User: The target is a DUF3768 domain-containing protein from uncultured Tateyamaria sp.

Target sequence: MPDKATQIIQDANDRFRRGEPGILGQIVLTLGIAGTLEETGGAPLDVIAIVQAFDTFTEDDGPYGTHEFGSFQFAGEACFWKIDLYDNRLECGSPEATDLSKTTRVLTIMLASEY

Starting nanobody, numbered sequentially: QVQLQESGGGLVQAGGSLRLSCAASGGTSSIFSMAWFRQAPGKAREFAAGINLLYGTTDYEDSVKGRFTISRDNAKNTMYLQMNSLKPEDTAVYYCAASRAYPINNFSNENSYDYWGKGTQVTVSS

The two are predicted to dock like this:
């Protein structure tokens, strides 16, 4: 069973990825994703919605069980998403990953080839 | 290289209005959010208003909410800040900033913005 800290981080990551309010962060789409959207006539919300709905976590998606990484398909391309936990200045890793008030999340959506 | 050019600053009486413009050039197709920050004399630079350029969602610092409106021109790479009911405490250098990120409850974080203008002075006399 995951420990208490892992459960707190997992819950916050899931809530942030699903777009729940009150969790600090931002979403970054890589150039590869932007190019795919341009080529297919898609919108950024199309790929973001897939990541928001993601629920197929496996052991290969992260060694700590925190729901910080996942793989998916979009427009025929293999893609990844990941959440990185930073301090609120976006300079270093979070000083306390379980403390939402000290943590700013960056969700990056990318082609698998960009990883 | 993305470049940001602010304009529209100046001297105005309290209760008056100004509209600031920020024109973006050079590689702008990868800009997904923009913001205005301001720095009053002797103070740290602070967030004023931000906009997500794809969804049109906005955020405002509490002291300007209801008085300032951030918007964009669909035909140009230009962001505006309409400032109404101006007060002497609004006196500051106003900076335009732009980012390749889509903020979620994070418009106010200076470190999320990749590009900055040189600033335009707004002075509100009492």
């Amino acid at each position: 069973m995951p420990d208490k800290a892992t459960q707190i981080i997992q819950d916050a990551n899931d809530r942030f990825r699903r777009g729940e309010p009150g969790i600090l962060g931002q979403i970054v789409l890589t150039l590869g994703i932007a190019g795919t959207l341009e080529e297919t006539g898609g919108a950024p919300l199309d790929v973001i919605a897939i990541v928001q709905a993601f629920d197929t976590f496996t052991e290969d998606d992260g060694p700590y069980g925190t729901h910080e990484f996942g793989s998916f398909q979009f427009a025929g391309e293999a893609c990844f998403w990941k959440i990185d936990l930073y301090d609120n200045r976006l300079e270093c890793g979070s000083p306390e990953a379980t403390d939402l008030s000290k943590t700013t999340r960056v969700l990056t959506i990318m082609l698998a080839s960009e990883y | 290289q993305v470049q940001l050019q602010e304009s529209g600053g100046g001297l105005v009486q309290a209760g008056g209005s100004l509209r600031l413009s920020c024109a973006a050039s050079g590689g702008t197709s990868s800009i997904f959010s923009m913001a205005w920050f301001r720095q009053a004399p002797g103070k740290a630079r602070e967030f004023a208003a931000g906009i997500n350029l794809l969804y049109g969602t906005t955020d405002y610092e509490d002291s300007v909410k209801g008085r300032f409106t951030i918007s964009r021109d669909n035909a140009k790479n230009t962001m505006y800040l309409q400032m109404n009911s101006l007060k002497p405490e609004d006196t500051a250098v106003y900076y335009c900033a732009a980012s390749r990120a889509y903020p979620i409850n994070n418009f106010s974080n200076e470190n999320s913005y990749d590009y900055w203008g040189k600033g335009t002075q707004v002075t509100v006399s009492s």

Model: Every structure and every change in binding here comes from prediction, not measurement.

User: The binder's L54, in CDR2, rests against P44 in a target helix. Should L54→N be avoided?

Model: Yes, predicted binding drops. The mutant has no reliable pose, so its contacts are unknown. A polar amide is probably a poor partner for the nonpolar proline ring. The starting sequence remains the working design.

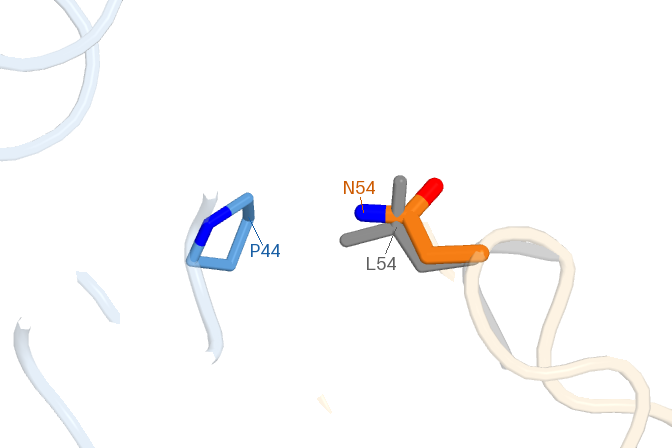
L54→N overlaid on the earlier pose near target P44, with the old side chain gray, the new one orange and target residues blue. Here and below, any dashes link polar atoms that lie close in one sampled model; only those that persist from model to model count as bonds in the text.

User: In CDR3, Y102 makes a backbone-to-backbone hydrogen bond with the target's strand residue I27 and packs against I27 and L29. Is the binder worse after Y102→D?

Model: Yes, it is predicted to bind worse, and the substitution is dropped. Again no trustworthy pose emerges. Placing a charge against these hydrophobic residues is likely costly.

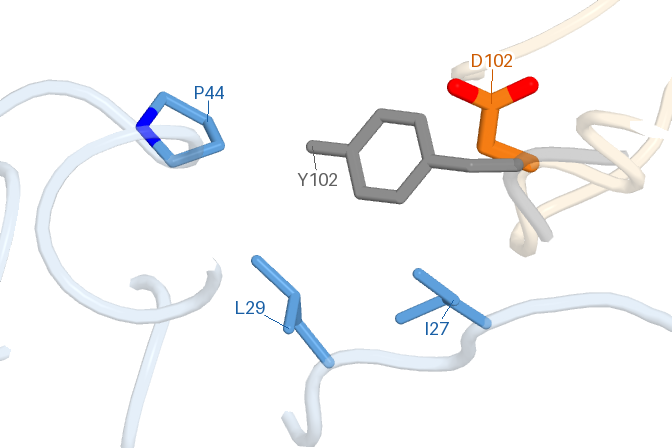
Y102→D overlaid on the earlier pose, with target I27, L29 and P44.

User: N106, also in CDR3, hydrogen-bonds to the target's Q26. Does N106→I strengthen, weaken or preserve binding?

Model: It strengthens it, by this estimate. Isoleucine gives up the hydrogen bond but lies against target L24, G25, Q26 and T104. Covering that surface with a nonpolar side chain seems worth more than the exchanged polar contact. I106 enters the working design.

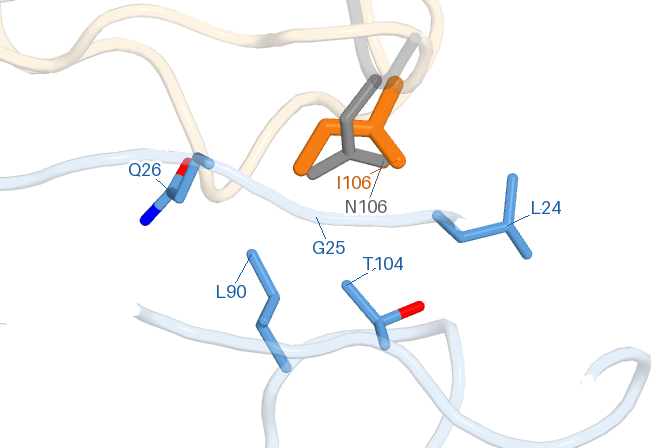
N106→I beside target L24, G25, Q26, L90 and T104.

User: Y102 now touches target I48 as well as I27 and L29, and CDR3's S112 hydrogen-bonds to target Q26. Does a mutant with Y102→V and S112→A retain less affinity than the working design?

Model: No, it is predicted to hold more, and both are carried forward. V102 keeps the backbone bond to I27 without the ring's packing, while A112 only grazes target Q26 and L90. Lost contacts don't explain a gain. Valine's preference for an extended backbone may help strand pairing, but neither substitution can be credited separately.

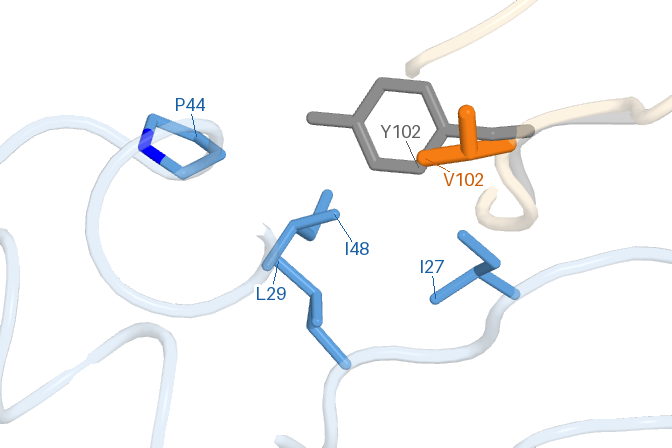
Y102→V with target I27, L29, P44 and I48.

User: In CDR3, A101 sits against target Q26, and N111 hydrogen-bonds to the backbone of R89 in a target loop. What is your verdict on A101→E with N111→F: a help, a hindrance or neither?

Model: A major hindrance in the prediction, so neither stays. E101 still contacts Q26, and F111 leans on R89 without the hydrogen bond. The binder's N105 gains contact with target P21 and a bond to the backbone of target I23. Crowding a charged glutamate against the strand may be the problem, though the pair leaves that uncertain.

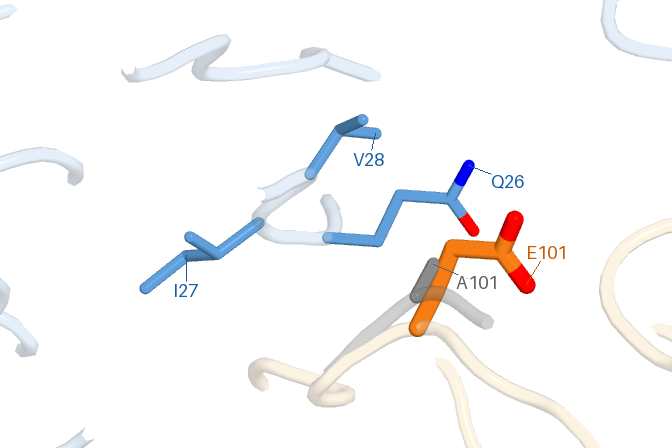
A101→E beside target Q26, I27 and V28.

User: CDR2's Y55 packs against L45 on the target helix, and I106 against target G25, Q26 and T104. Should Y55→W with I106→E be avoided?

Model: Yes, computed binding falls sharply, and the working design stands. W55 still meets L45, but E106 merely brushes target L24. New contacts from binder V102 to target I27 and from N105 to the I23 backbone don't compensate. Either the acid at a site that suits isoleucine or the bulkier ring could be responsible.

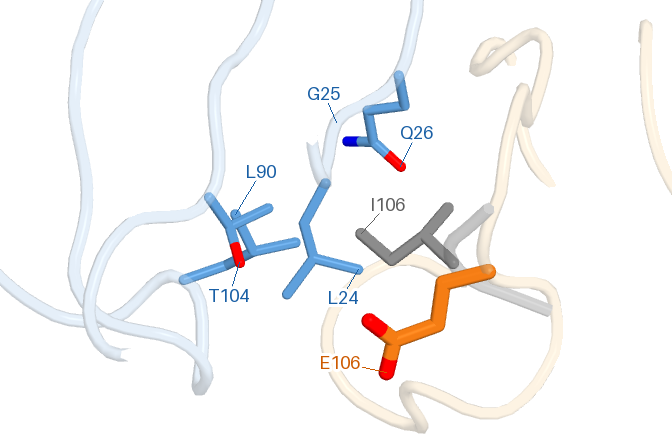
I106→E with target L24, G25, Q26, L90 and T104.

User: With I106 on that same patch and N111 bonded to the target's R89 backbone, is the binder worse after I106→K and N111→F?

Model: No, it is predicted to bind about the same, and neither is adopted. K106 packs against target L24, perhaps using its long hydrocarbon stem. F111 rests on R89, and N105 again reaches P21 and the I23 backbone. Since F111 is tolerated here, suspicion for the earlier loss with A101→E shifts toward the glutamate.

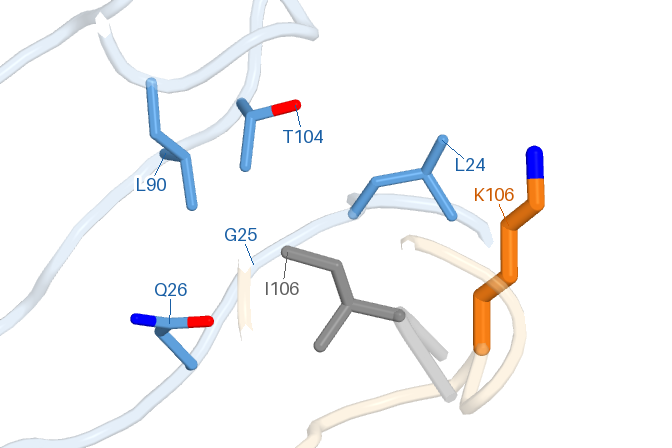
I106→K with target L24, G25, Q26, L90 and T104.

User: A101 touches target Q26, and CDR3's N109 hydrogen-bonds to the backbone of target N88. What is your best estimate for A101→S with N109→T?

Model: Binding is preserved, by this estimate, so the working design stays. S101 adds a hydrogen bond to Q26, while T109 trades its bond for packing against target R89 and L90. N105 bonds to the backbones of target I23 and G25. Gains and losses may cancel, and a small side chain appears to fit at 101.

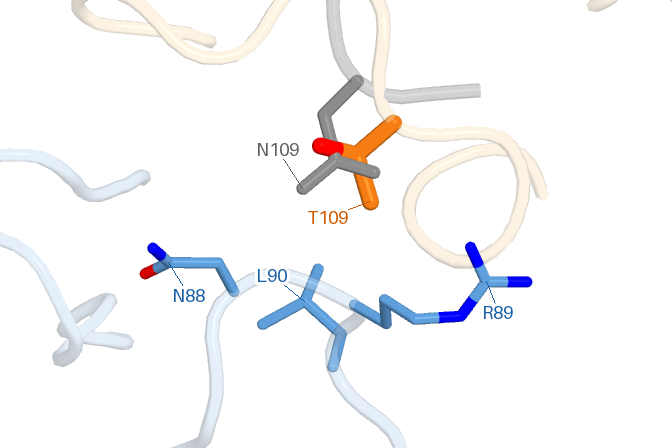
N109→T beside target N88, R89 and L90.

User: Starting again from N109 and its bond to the target's N88 backbone, does the N109→Q mutant retain less affinity?

Model: No, its predicted affinity is higher. The longer amide keeps the N88 bond and also packs against R89 and L90, whereas threonine offers only the packing. That combination plausibly helps, and N105 also gains backbone bonds to target I23 and G25. Q109 joins the working design.

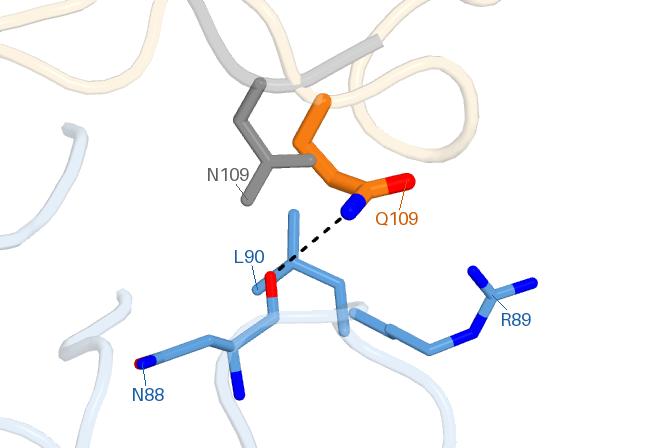
N109→Q beside target N88, R89 and L90.

User: L54 now contacts both P44 and L45 of the target. Is L54→F a help, a hindrance or neither?

Model: A large hindrance, as modelled, so leucine stays. No dependable pose is found. Phenylalanine is hydrophobic too, which suggests that its broad, rigid ring fits poorly against the helix.

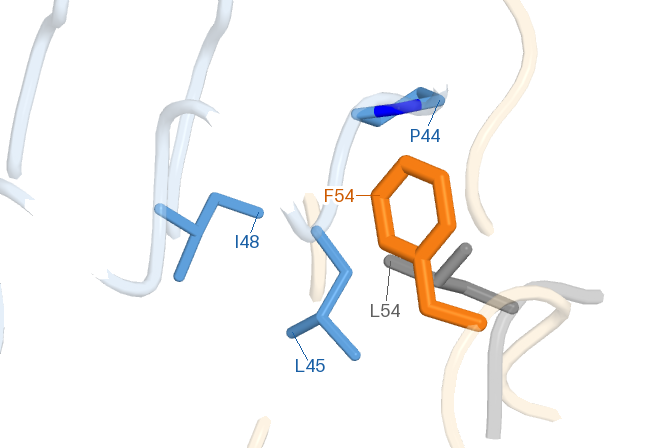
L54→F with target P44, L45 and I48.

User: F32, in CDR1, packs against target L29 and P44, and L54 against P44 and L45. Should F32→Y with L54→V be avoided?

Model: Not necessarily; the pair is predicted to be neutral, and it is not carried forward. Both new residues keep the same partners. The binder's S29 gains a hydrogen bond to target E38, while N105 loses its bond to G25. A ring at 32 and a compact aliphatic group at 54 apparently preserve the fit.

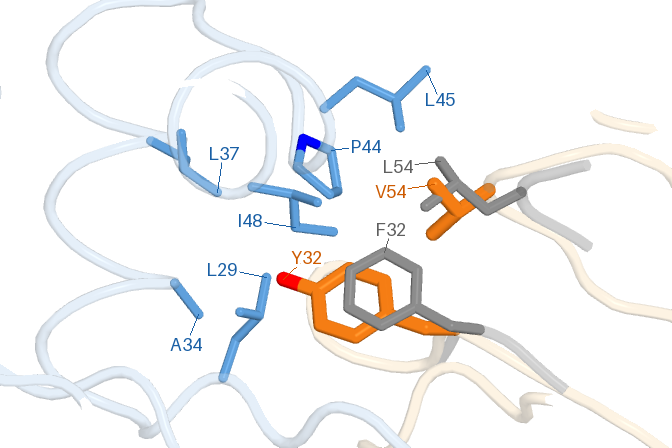
F32→Y and L54→V with target L29, A34, L37, P44, L45 and I48.

User: Given that F32 lies against target L29 and P44, is the binder worse after F32→P?

Model: Yes, it is expected to bind far worse, and F32 remains. The mutant cannot be placed on the target with confidence. Proline removes the aromatic surface and constrains the backbone, so it may both lose packing and distort CDR1.

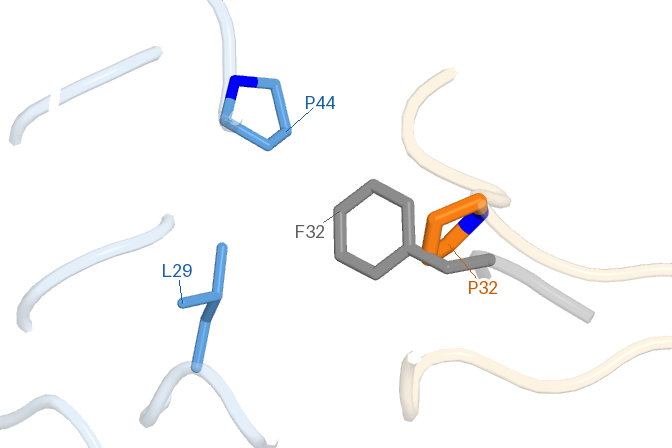
F32→P near target L29 and P44.

User: CDR3's P103 only skims target G25 and Q26, while Q109 bonds to the N88 backbone and packs against R89 and L90. Does P103→L with Q109→N strengthen, weaken or preserve binding?

Model: It strengthens it, according to the prediction, and both enter the working design. L103 packs against Q26, and N109 keeps only the N88 bond. Binder I104 loses contact with target I27, and N105 loses its G25 bond. Because glutamine earlier beat asparagine at 109, leucine is the likelier source of the gain, perhaps by covering Q26 or relaxing the loop, but it is not tested alone.

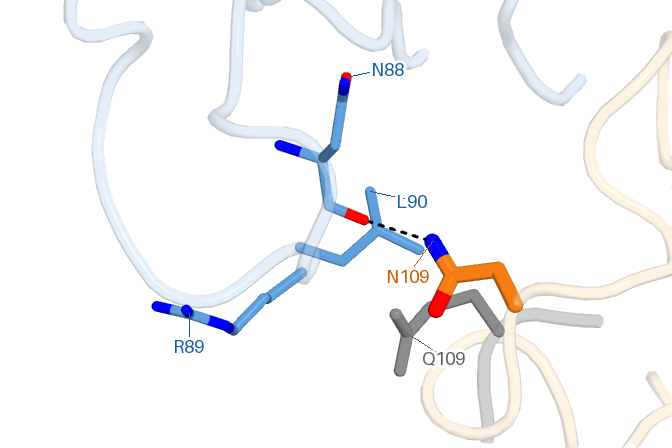
Q109→N beside target N88, R89 and L90.

User: L54 still rests on target P44 and L45. Does the mutant with just L54→V retain less affinity?

Model: No, it is predicted to retain about the same. Valine touches both residues, and the neighboring Y55 gains a hydrogen bond to target Q52. The smaller branched side chain seems sufficient, but the working design keeps leucine.

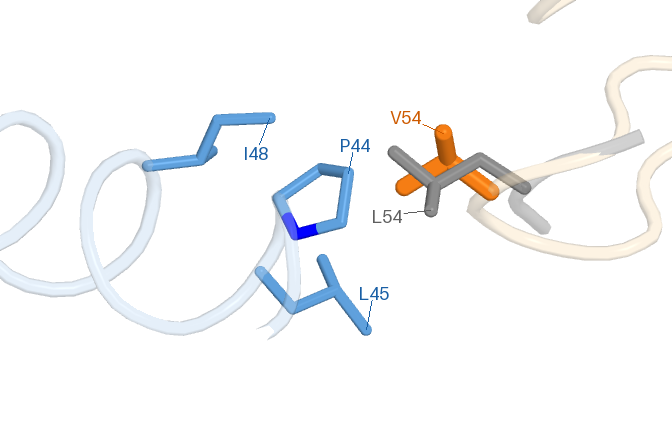
L54→V with target P44, L45 and I48.

User: Y55 packs against target L45. What is your verdict on Y55→F?

Model: Neither help nor hindrance, by this prediction, so tyrosine stays. Phenylalanine makes the same L45 contact, suggesting that the hydroxyl contributes little.

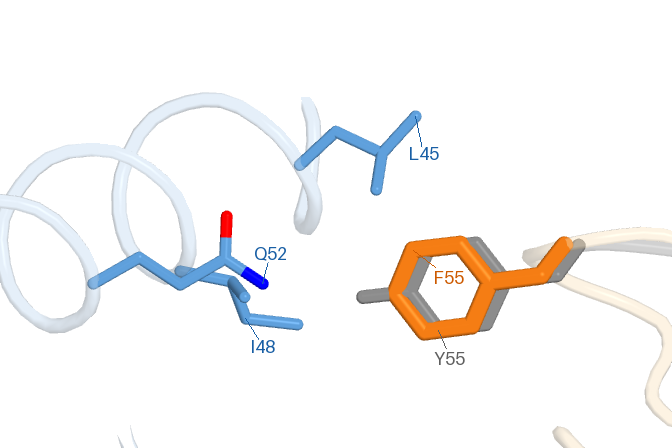
Y55→F with target L45, I48 and Q52.

User: F32 now touches target P44, and Y55 touches L45. Should F32→Y with Y55→F be avoided?

Model: Not necessarily; computed binding is about unchanged, and neither is kept. Y32 reaches target L29 as well as P44, and F55 stays on L45. Both sites appear to accept a ring with or without a hydroxyl.

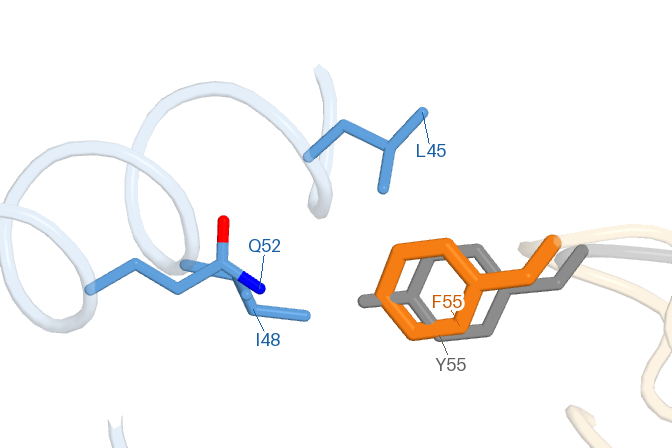
Y55→F, from the mutant also carrying F32→Y, with target L45, I48 and Q52.

User: CDR1's S30 has no consistent contact with the target, while Y55 rests on L45. Is the binder worse after S30→T and Y55→F?

Model: No, it is predicted to bind about as well, so the working design is unchanged. T30 makes no lasting contact either, and F55 keeps its place on L45. Neither seems to alter much at the interface.

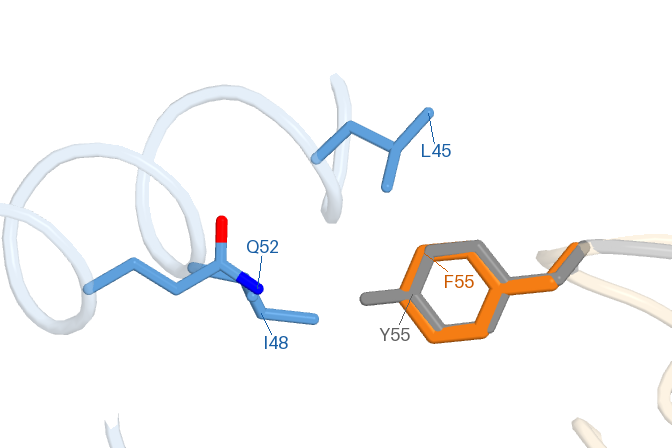
Y55→F, from the mutant also carrying S30→T, with target L45, I48 and Q52.

User: Which design comes out best, and what does this target want from a binder?

Model: The best carries Y102→V, P103→L, N106→I and S112→A, with position 109 back at asparagine. It is predicted to bind far better than the start, with a confidently modelled interface.

Final sequence: QVQLQESGGGLVQAGGSLRLSCAASGGTSSIFSMAWFRQAPGKAREFAAGINLLYGTTDYEDSVKGRFTISRDNAKNTMYLQMNSLKPEDTAVYYCAASRAVLINIFSNENAYDYWGKGTQVTVSS

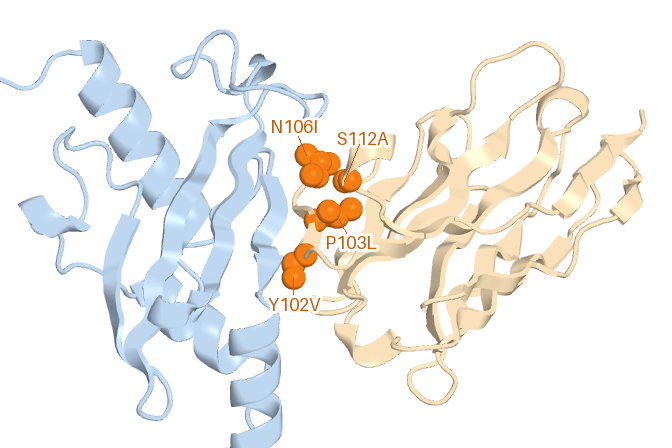
The final complex, with the target pale blue, the binder pale orange and side chains that differ from the start as orange spheres.

The predictions favor a largely nonpolar CDR3 stretch paired with the target's strand. Binder V102 and I104 form backbone hydrogen bonds with target I27 and G25, and I104 also packs against F16. A101 and L103 contact Q26, while I106 covers target L24, G25 and T104. A small residue suits 101, and aliphatic side chains suit 102 and 106 and probably 103.

Toward the target's loops, binder amides at 105, 109 and 111 bond to the backbones of I23, N88 and R89. Glutamine is favored at 109 when changed alone, and the bond at 111 appears dispensable.

Against the helix at P44 and L45, the predictions favor phenylalanine or tyrosine at binder positions 32 and 55, and leucine or valine at 54. They disfavor proline at 32, asparagine or phenylalanine at 54, and aspartate at 102. Glutamate at 101 or 106 and tryptophan at 55 are also suspect, though each appears only alongside another substitution.